Designing a minibinder against a DUF3189 protein

A phenylalanine in a loop, with hydrophobic side chains from nearby strands and a helix for company, is the most distinctive residue of this site. The target is a DUF3189 domain-containing protein from Desulfonispora thiosulfatigenes, and the binder is a helical minibinder of 76 residues. All structures and binding effects here are computed predictions; none is measured.

Target sequence: MFMNIIYLCPSGNYASLVAANIHLNKLKNNATIKEVEQLPYYLDINSTKGQFYFIGLDNKKRSVYTLAIETHPSIITKTAEDLMKISQKNDKEIKLVDVSPFTPKYIKLRKSPFFKKILTKHISKMLLEIDRLVQNNT

Starting binder: MDEILREIAREAARRNPDFPEEFVEFAARFIRGMIRIMAEEAGESDEEVFERAKELLSGGDILDRLIESAYREARR

Backbone model:
């Protein structure tokens, strides 16, 4: 059982944040566009690449984080696995979940109110698929 | 330990001197966050985990791959 779940995407405040909130039951898989827009930290331009952001504890007492990445998710995952091999306690586990496929390239335009609305419509159509990914990986 | 991690990452980046400083910072932040989480799960200090990780990180390949991959992704 993983004690820490990390959702990865390029911005760390879009697909990964939506996935984290679905995981924590703070956002339903049938949420409205408005409910997505009102998520804390949603599309926050101050998200720092490489920084783990704690989002909450789930009902199994697992810590849920987002992480904005600049590299291929497989490299991040491999790096994390190699680091965990140095653990003296063999039961410590971190699970990284790549949700970057839900992030379109125009995420870089997120500062624009117009493109924030387009981005929100886009991800709101994928909430069921994101929820399924969350369930299959946790 | 942030400055030490940054310097270890800079050593890796020197093998590829065109790498921007932000990729060093990304790698350092990611490794630091991993150490924080691992230390908390193990009931150890950050320093205890860092000392064990130091040889792996200084051996080169992990940080080289991470920094180089971040550089390639930024160019896509």
């Amino acid at each position: 059982m993983f004690m820490n779940i990390i959702y990865l995407c390029p911005s760390g405040n879009y697909a990964s944040l939506v996935a984290a909130n679905i995981h924590l039951n703070k956002l339903k898989n049938n949420a409205t566009i408005k409910e997505v827009e009102q998520l804390p930290y949603y599309l926050d331009i101050n998200s720092t690449k490489g920084q783990f952001y704690f989002i909450g504890l789930d009902n199994k007492k697992r810590s849920v984080y987002t992480l904005a990445i600049e590299t291929h998710p497989s490299i991040i995952t491999k790096t994390a696995e190699d680091l965990m091999k140095i653990s003296q306690k063999n039961d410590k586990e971190i699970k990284l979940v790549d949700v970057s496929p839900f992030t379109p390239k125009y995420i870089k335009l997120r500062k624009s109110p117009f493109f924030k609305k387009i981005l929100t419509k886009h991800i709101s159509k994928m909430l069921l698929e994101i929820d399924r990914l969350v369930q299959n990986n946790t | 330990m942030d400055e030490i991690l940054r310097e270890i990452a800079r050593e890796a980046a020197r093998r590829n001197p065109d790498f921007p400083e932000e990729f060093v910072e990304f790698a350092a932040r990611f490794i630091r966050g991993m150490i924080r989480i691992m230390a908390e799960e193990a009931g150890e200090s950050d320093e205890e985990v860092f000392e064990r990780a130091k040889e792996l990180l200084s051996g080169g390949d992990i940080l080289d791959r991470l920094i180089e991959s971040a550089y390639r992704e930024a160019r896509r």

That phenylalanine is the target's F52. In the starting model, the binder's F30, M34 and I37, all on helix 2, lie against it, while helix 4 runs along the target's E70, T71 and H72. Each candidate makes a replacement in the running best, initially the starting binder, and is compared with it.

1. Which way does E41Q move binding to the target? Neither way, by prediction, so the running best stands. On binder helix 2, E41 touches the target's M3 and N4 and hydrogen-bonds to N4. Glutamine keeps that bond, shifts toward target F2 and E93, and bonds to the F2 backbone. An amide seems able to do the carboxylate's job in this setting.

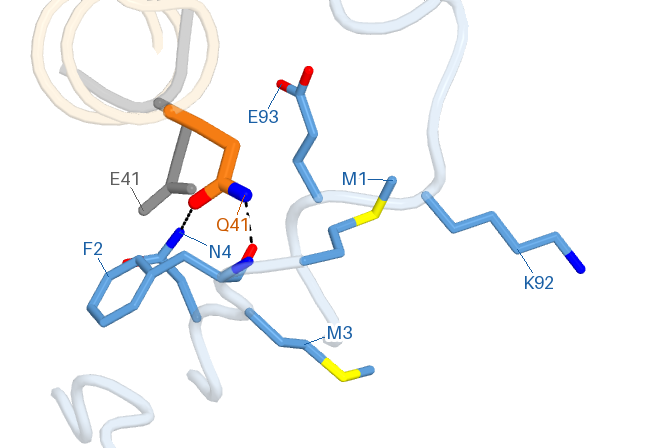
E41Q near target F2, M3, N4 and E93, with the old side chain gray, the new one orange and target residues blue. Dashes in these pictures mark polar contacts in a single prediction; the description keeps to bonds found in a majority of the models.

2. Does R29Q raise, lower or preserve binding? It lowers predicted binding and is dropped. From helix 2, the binder's R29 lies along target T48 and G50 and hydrogen-bonds to the K49 backbone. Glutamine touches target G50 and Q51 but makes no such bond, probably because it lacks arginine's reach.

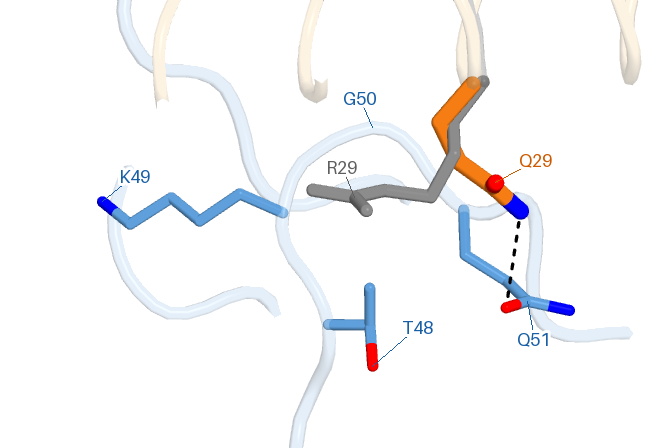
R29Q beside target T48, K49, G50 and Q51.

3. Does E22Q make a better binder? No, it is predicted to be about the same, and it is not kept. Either side chain at this helix 2 position only grazes the target's E70. Removing a negative charge near another might be expected to help, but the two are perhaps too loosely associated for it to matter.

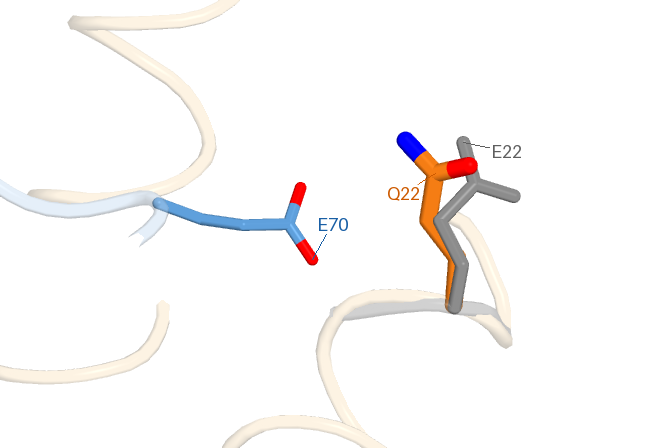
E22Q with target E70.

4. In which direction does I37L take binding? The prediction shows no real change, and isoleucine stays. On helix 2, the binder's I37 rests against target N4, F52, Y65 and I94. Leucine gives up N4 but keeps the other, more hydrophobic partners, which suggests that this spot accepts either branching pattern in a greasy side chain of this size.

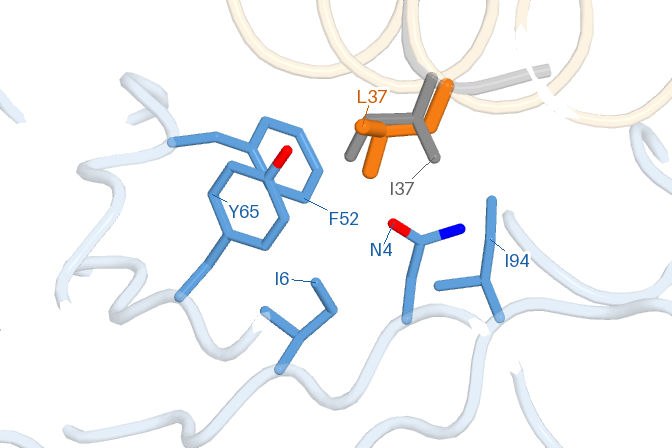
I37L among target N4, I6, F52, Y65 and I94.

5. Is binding raised, lowered or preserved by A39L? It is predicted to fall sharply, and the candidate is discarded. Neither residue at this helix 2 position keeps contact with the target, so the effect looks indirect. The binder's E41 loses its bond to target N4, binder I62 leaves target T79 and D82, and binder R52 comes near the like-charged target K89. The larger leucine may disturb how the binder's helices fit together.

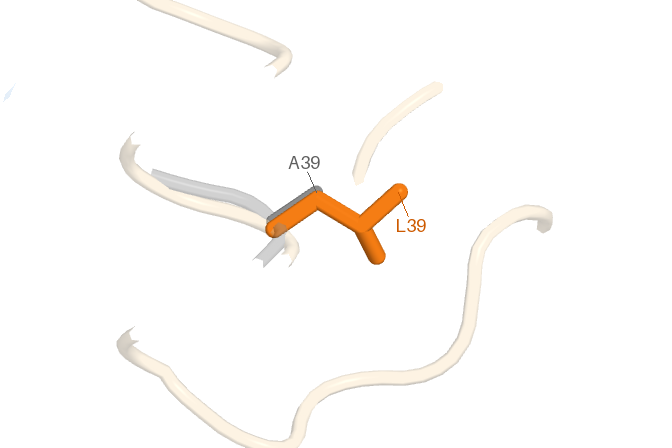
A39L, with no target residue near enough to draw.

6. Is the binder any better with F26Y? Yes, predicted binding improves, and this candidate becomes the running best. On helix 2, the binder's F26 sits among target K49, G50, I69, E70, T71 and I76. Tyrosine keeps all but I76 and adds hydrogen bonds to the T71 side chain and the backbone of E70 and T71. The likely advantage is a ring that still fills the space while its hydroxyl satisfies polar groups in the target's loop.

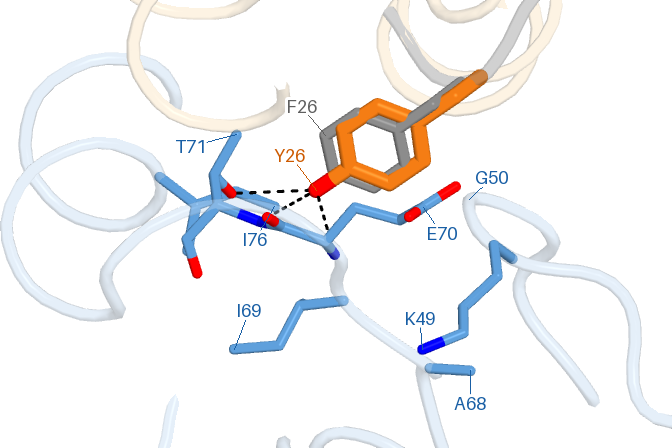
F26Y among target K49, G50, I69, E70, T71 and I76.

7. Which way does binding go with E41Q, now that the binder carries Y26? Downward, in the prediction, so E41 remains. Here the glutamate touches target F2 and E93 and bonds to N4. Glutamine instead touches target M3 and makes a backbone hydrogen bond with K89, losing the N4 bond. That loss may explain why a replacement that was neutral earlier now costs something.

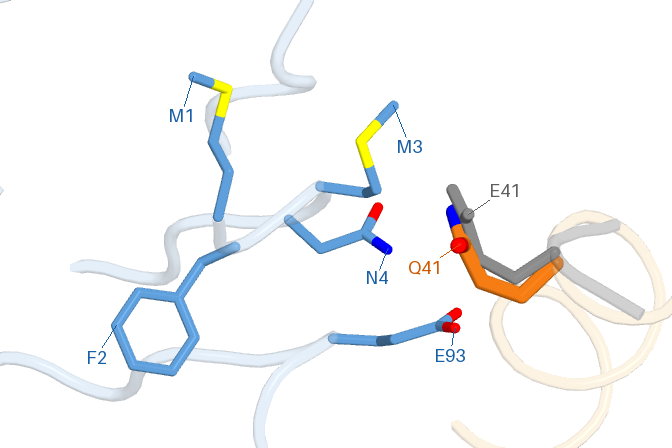
E41Q beside target F2, M3, N4 and E93.

8. Does Y26K strengthen, weaken or preserve binding? It greatly weakens predicted binding, and tyrosine stays. Lysine forms a salt bridge with target E70 and still touches I69, but loses the tyrosine's hydrogen bonds and its hold on K49, G50 and T71. The binder's R29 also lets go of the target's T48 to G50 loop. A charge pair seems a poor trade for a ring that may steady its neighbors too.

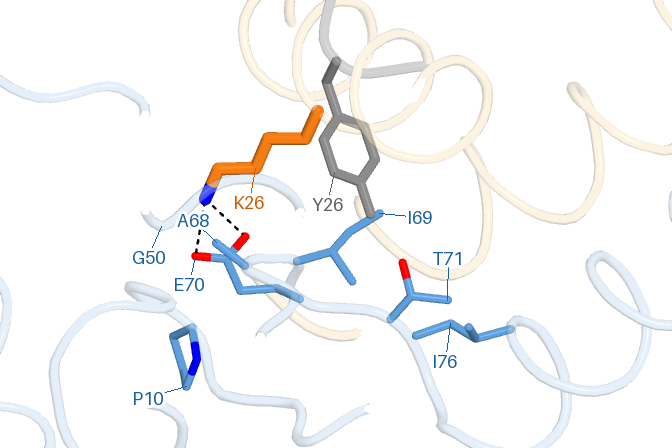
Y26K near target G50, I69, E70 and T71.

9. Does R65Y make this a better binder? No, a worse one by prediction, and it is set aside. In this model the binder's R65, on helix 4, only brushes target I75 and D82, and tyrosine brushes I75 alone. Losing a positive charge near that aspartate may matter, as may the disappearance of the bond from binder R52 to the target's I86 backbone.

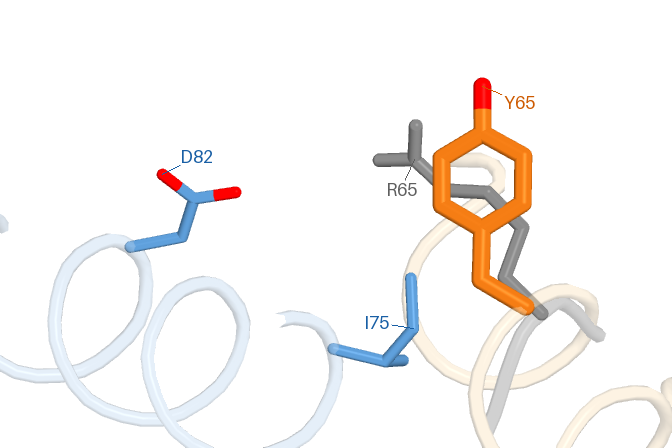
R65Y with target I75 and D82.

10. What direction does binding take with L66K? Predicted binding deteriorates, so leucine is retained. The binder's L66, on helix 4, leans against target T71, whereas lysine finds no lasting partner. Nearby, binder S69 loses target T71, H72 and I75. A few contacts appear elsewhere, but the charged side chain seems to loosen this part of helix 4 from the target.

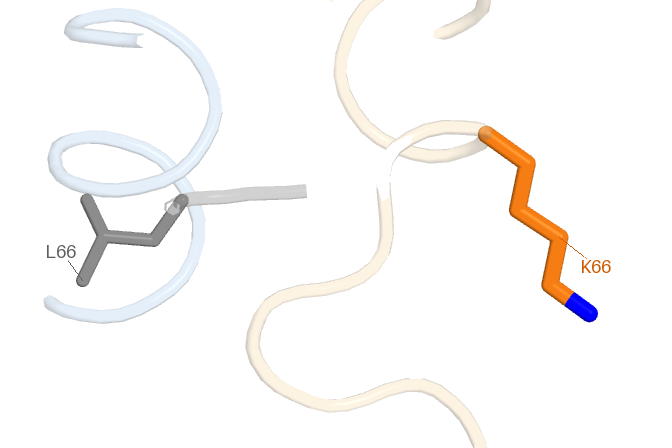
L66K, with the old binder laid onto the new pose and no target residue close enough to draw.

11. Does E41L raise, lower or preserve binding? The model has it lowering binding, and the running best is unchanged. Leucine keeps contact with target E93 but loses F2, and its hydrocarbon side chain cannot hydrogen-bond to N4. This end of binder helix 2 appears to benefit from a polar partner for that asparagine.

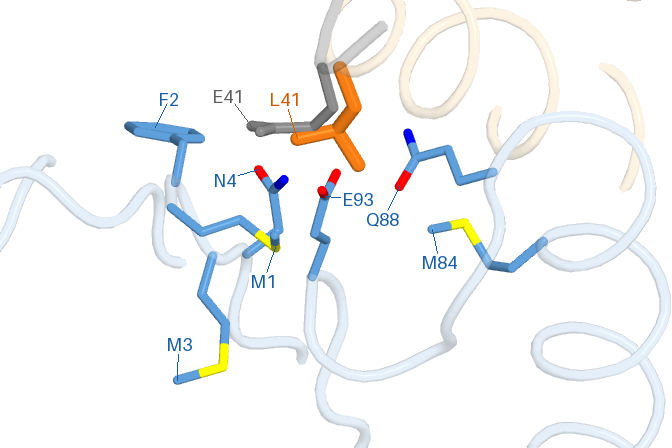
E41L near target F2, M3, N4 and E93.

12. Is the L57R candidate a better binder? No, it is predicted to be worse and goes no further. On binder helix 3, L57 only skims target L83, and arginine makes no stable contact. Binder R52 moves its hydrogen bond from the backbone of target I86 to that of S87, and binder M38 loses I86. A charge in this hydrophobic neighborhood may unsettle the surrounding packing.

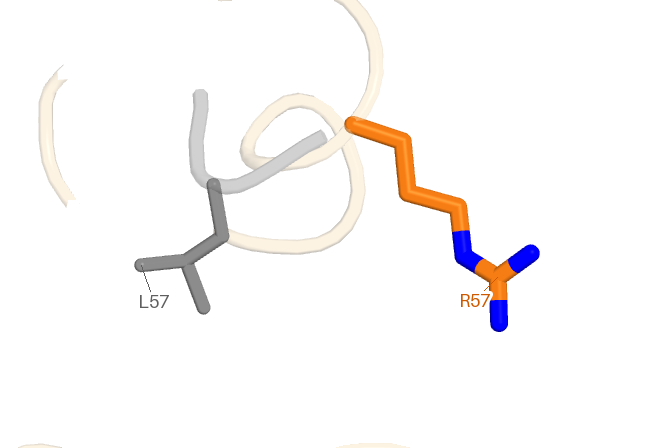
L57R, with the old binder laid onto the new pose and no target residue within drawing range.

13. Which way does E41F shift binding? Downward, according to the prediction, so glutamate stays. The ring lies against target M3, N90 and E93 but offers N4 no hydrogen bond. As with leucine, nonpolar contact at this binder position does not seem to make up for that bond.

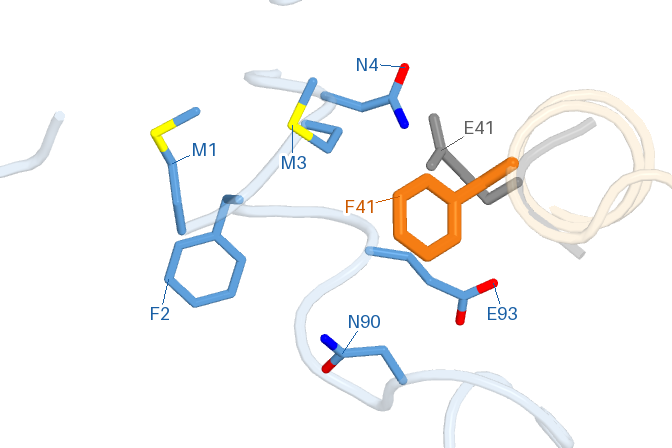
E41F near target M3, N4, N90 and E93.

14. Is binding raised, lowered or preserved with S69A? Computed binding is lowered, and serine is kept. The binder's S69, on helix 4, touches target T71 and I75 and hydrogen-bonds to the H72 backbone. Alanine keeps the touch but not the bond, and binder E73 loses target T71 and H72. The small hydroxyl probably pins this stretch of helix to the loop.

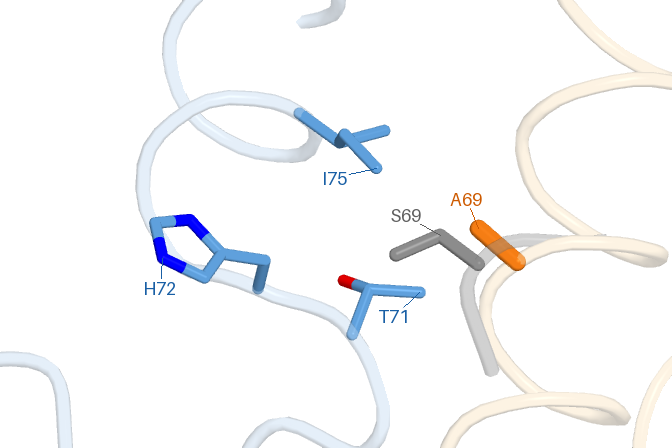
S69A beside target T71, H72 and I75.

15. Does F23N improve the binder? No, it is expected to bind less well and is not adopted. Both side chains at this helix 2 position make only glancing contact with target E70, though binder E73 loses target H72. The direct contacts explain little; the ring may help support the binder's own fold.

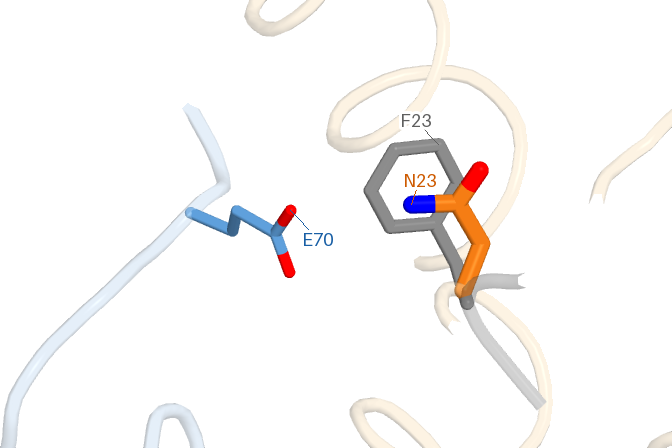
F23N with target E70.

16. In which direction does M38W move binding? Predicted binding declines, so methionine remains. On helix 2, the binder's M38 nestles against target L83, M84 and I86. Tryptophan keeps these and reaches I94 as well, so lost contacts are not the explanation. A bulky, rigid ring may simply fit this patch less comfortably than a flexible chain.

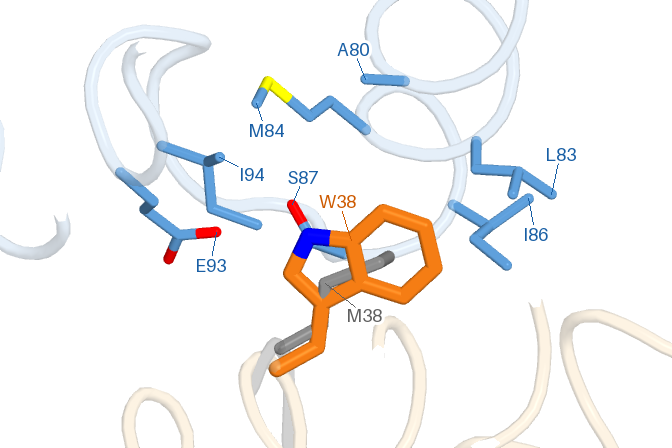
M38W among target L83, M84, I86 and I94.

17. Does D18N raise, lower or preserve binding? It raises predicted binding, and the candidate becomes the running best, carrying Y26 with it. Position 18 lies in a binder loop, where neither aspartate nor asparagine has a lasting contact with the target. Removing the charge might alter the loop or longer-range electrostatics, but the contacts do not account for the gain.

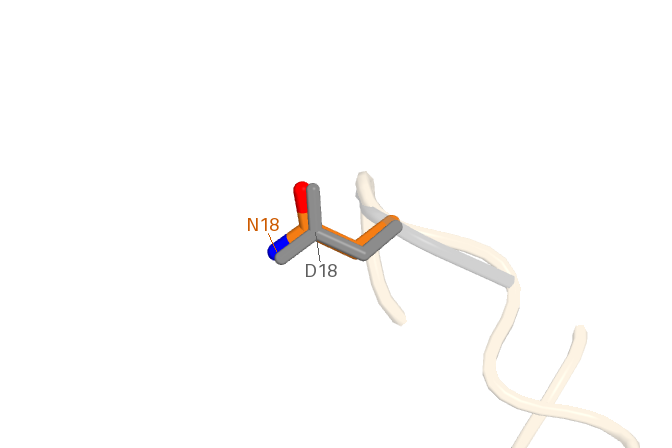
D18N, with no target residue close enough to show.

18. Does M34F make a better binder? No, the prediction is for a worse one, and M34 stays. Both side chains reach from binder helix 2 to target F52, A80, L83 and I94. With phenylalanine, binder I62 and L66 gain contacts, but binder I31 loses target L83 and binder M38 loses target M84. The stiffer ring may push its neighbors away from the hydrophobic patch.

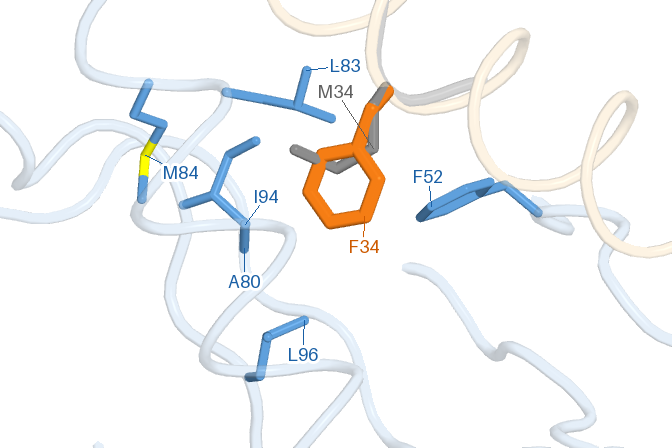
M34F among target F52, A80, L83 and I94.

19. Which way does F23Y take binding? Downward in the model, and it is not kept. Either ring rests against target E70, and the hydroxyl finds no hydrogen bond to the target, unlike that of binder Y26. Binder I31, M38 and I62 lose target L83, M84 and D82 respectively, while binder M34 picks up M84. This hints at an unfavorable shift in seating.

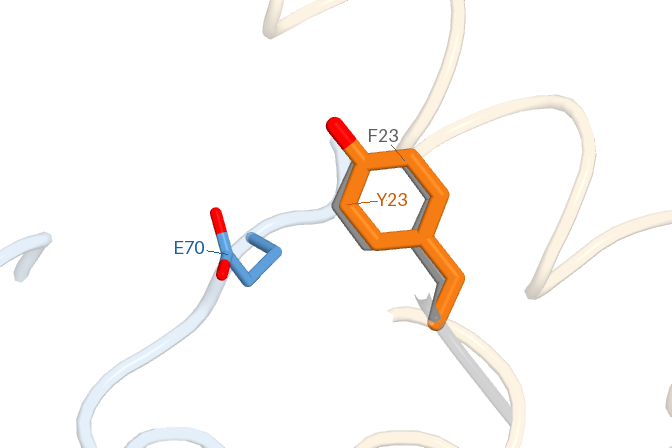
F23Y beside target E70.

The best design overall carries D18N/F26Y. It is predicted to bind far better than the starting binder, and its interface is modelled with confidence.

Final binder: MDEILREIAREAARRNPNFPEEFVEYAARFIRGMIRIMAEEAGESDEEVFERAKELLSGGDILDRLIESAYREARR

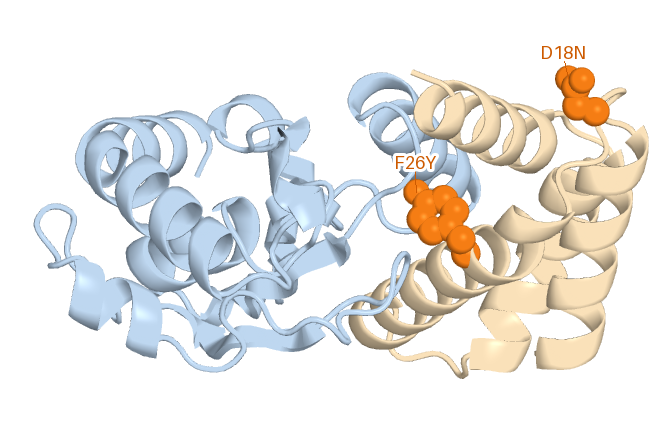
The final complex, with the target pale blue, the binder pale orange and the side chains that differ from the start as orange spheres.

What does this target want from a binder? The predictions favor a hydrophobic face on helix 2, with binder F30, M34, I37 and M38 covering the patch around target F52, L83 and I94. Flexible methionine does better than an aromatic ring at 34 and 38, while 37 accepts isoleucine or leucine. At binder position 26 they favor tyrosine, which both fills the space and hydrogen-bonds to target E70 and T71.

Around that face, the predictions favor polar side chains with specific partners: binder R29 for the target's K49 backbone, E41 for N4, S69 for the H72 backbone and R65 near D82. They also prefer phenylalanine at binder position 23 and, for unclear reasons, asparagine at 18. They argue against a positive charge in place of binder Y26, L57 or L66, a hydrophobic side chain at 41, and added bulk at A39, even though that residue has no lasting contact with the target.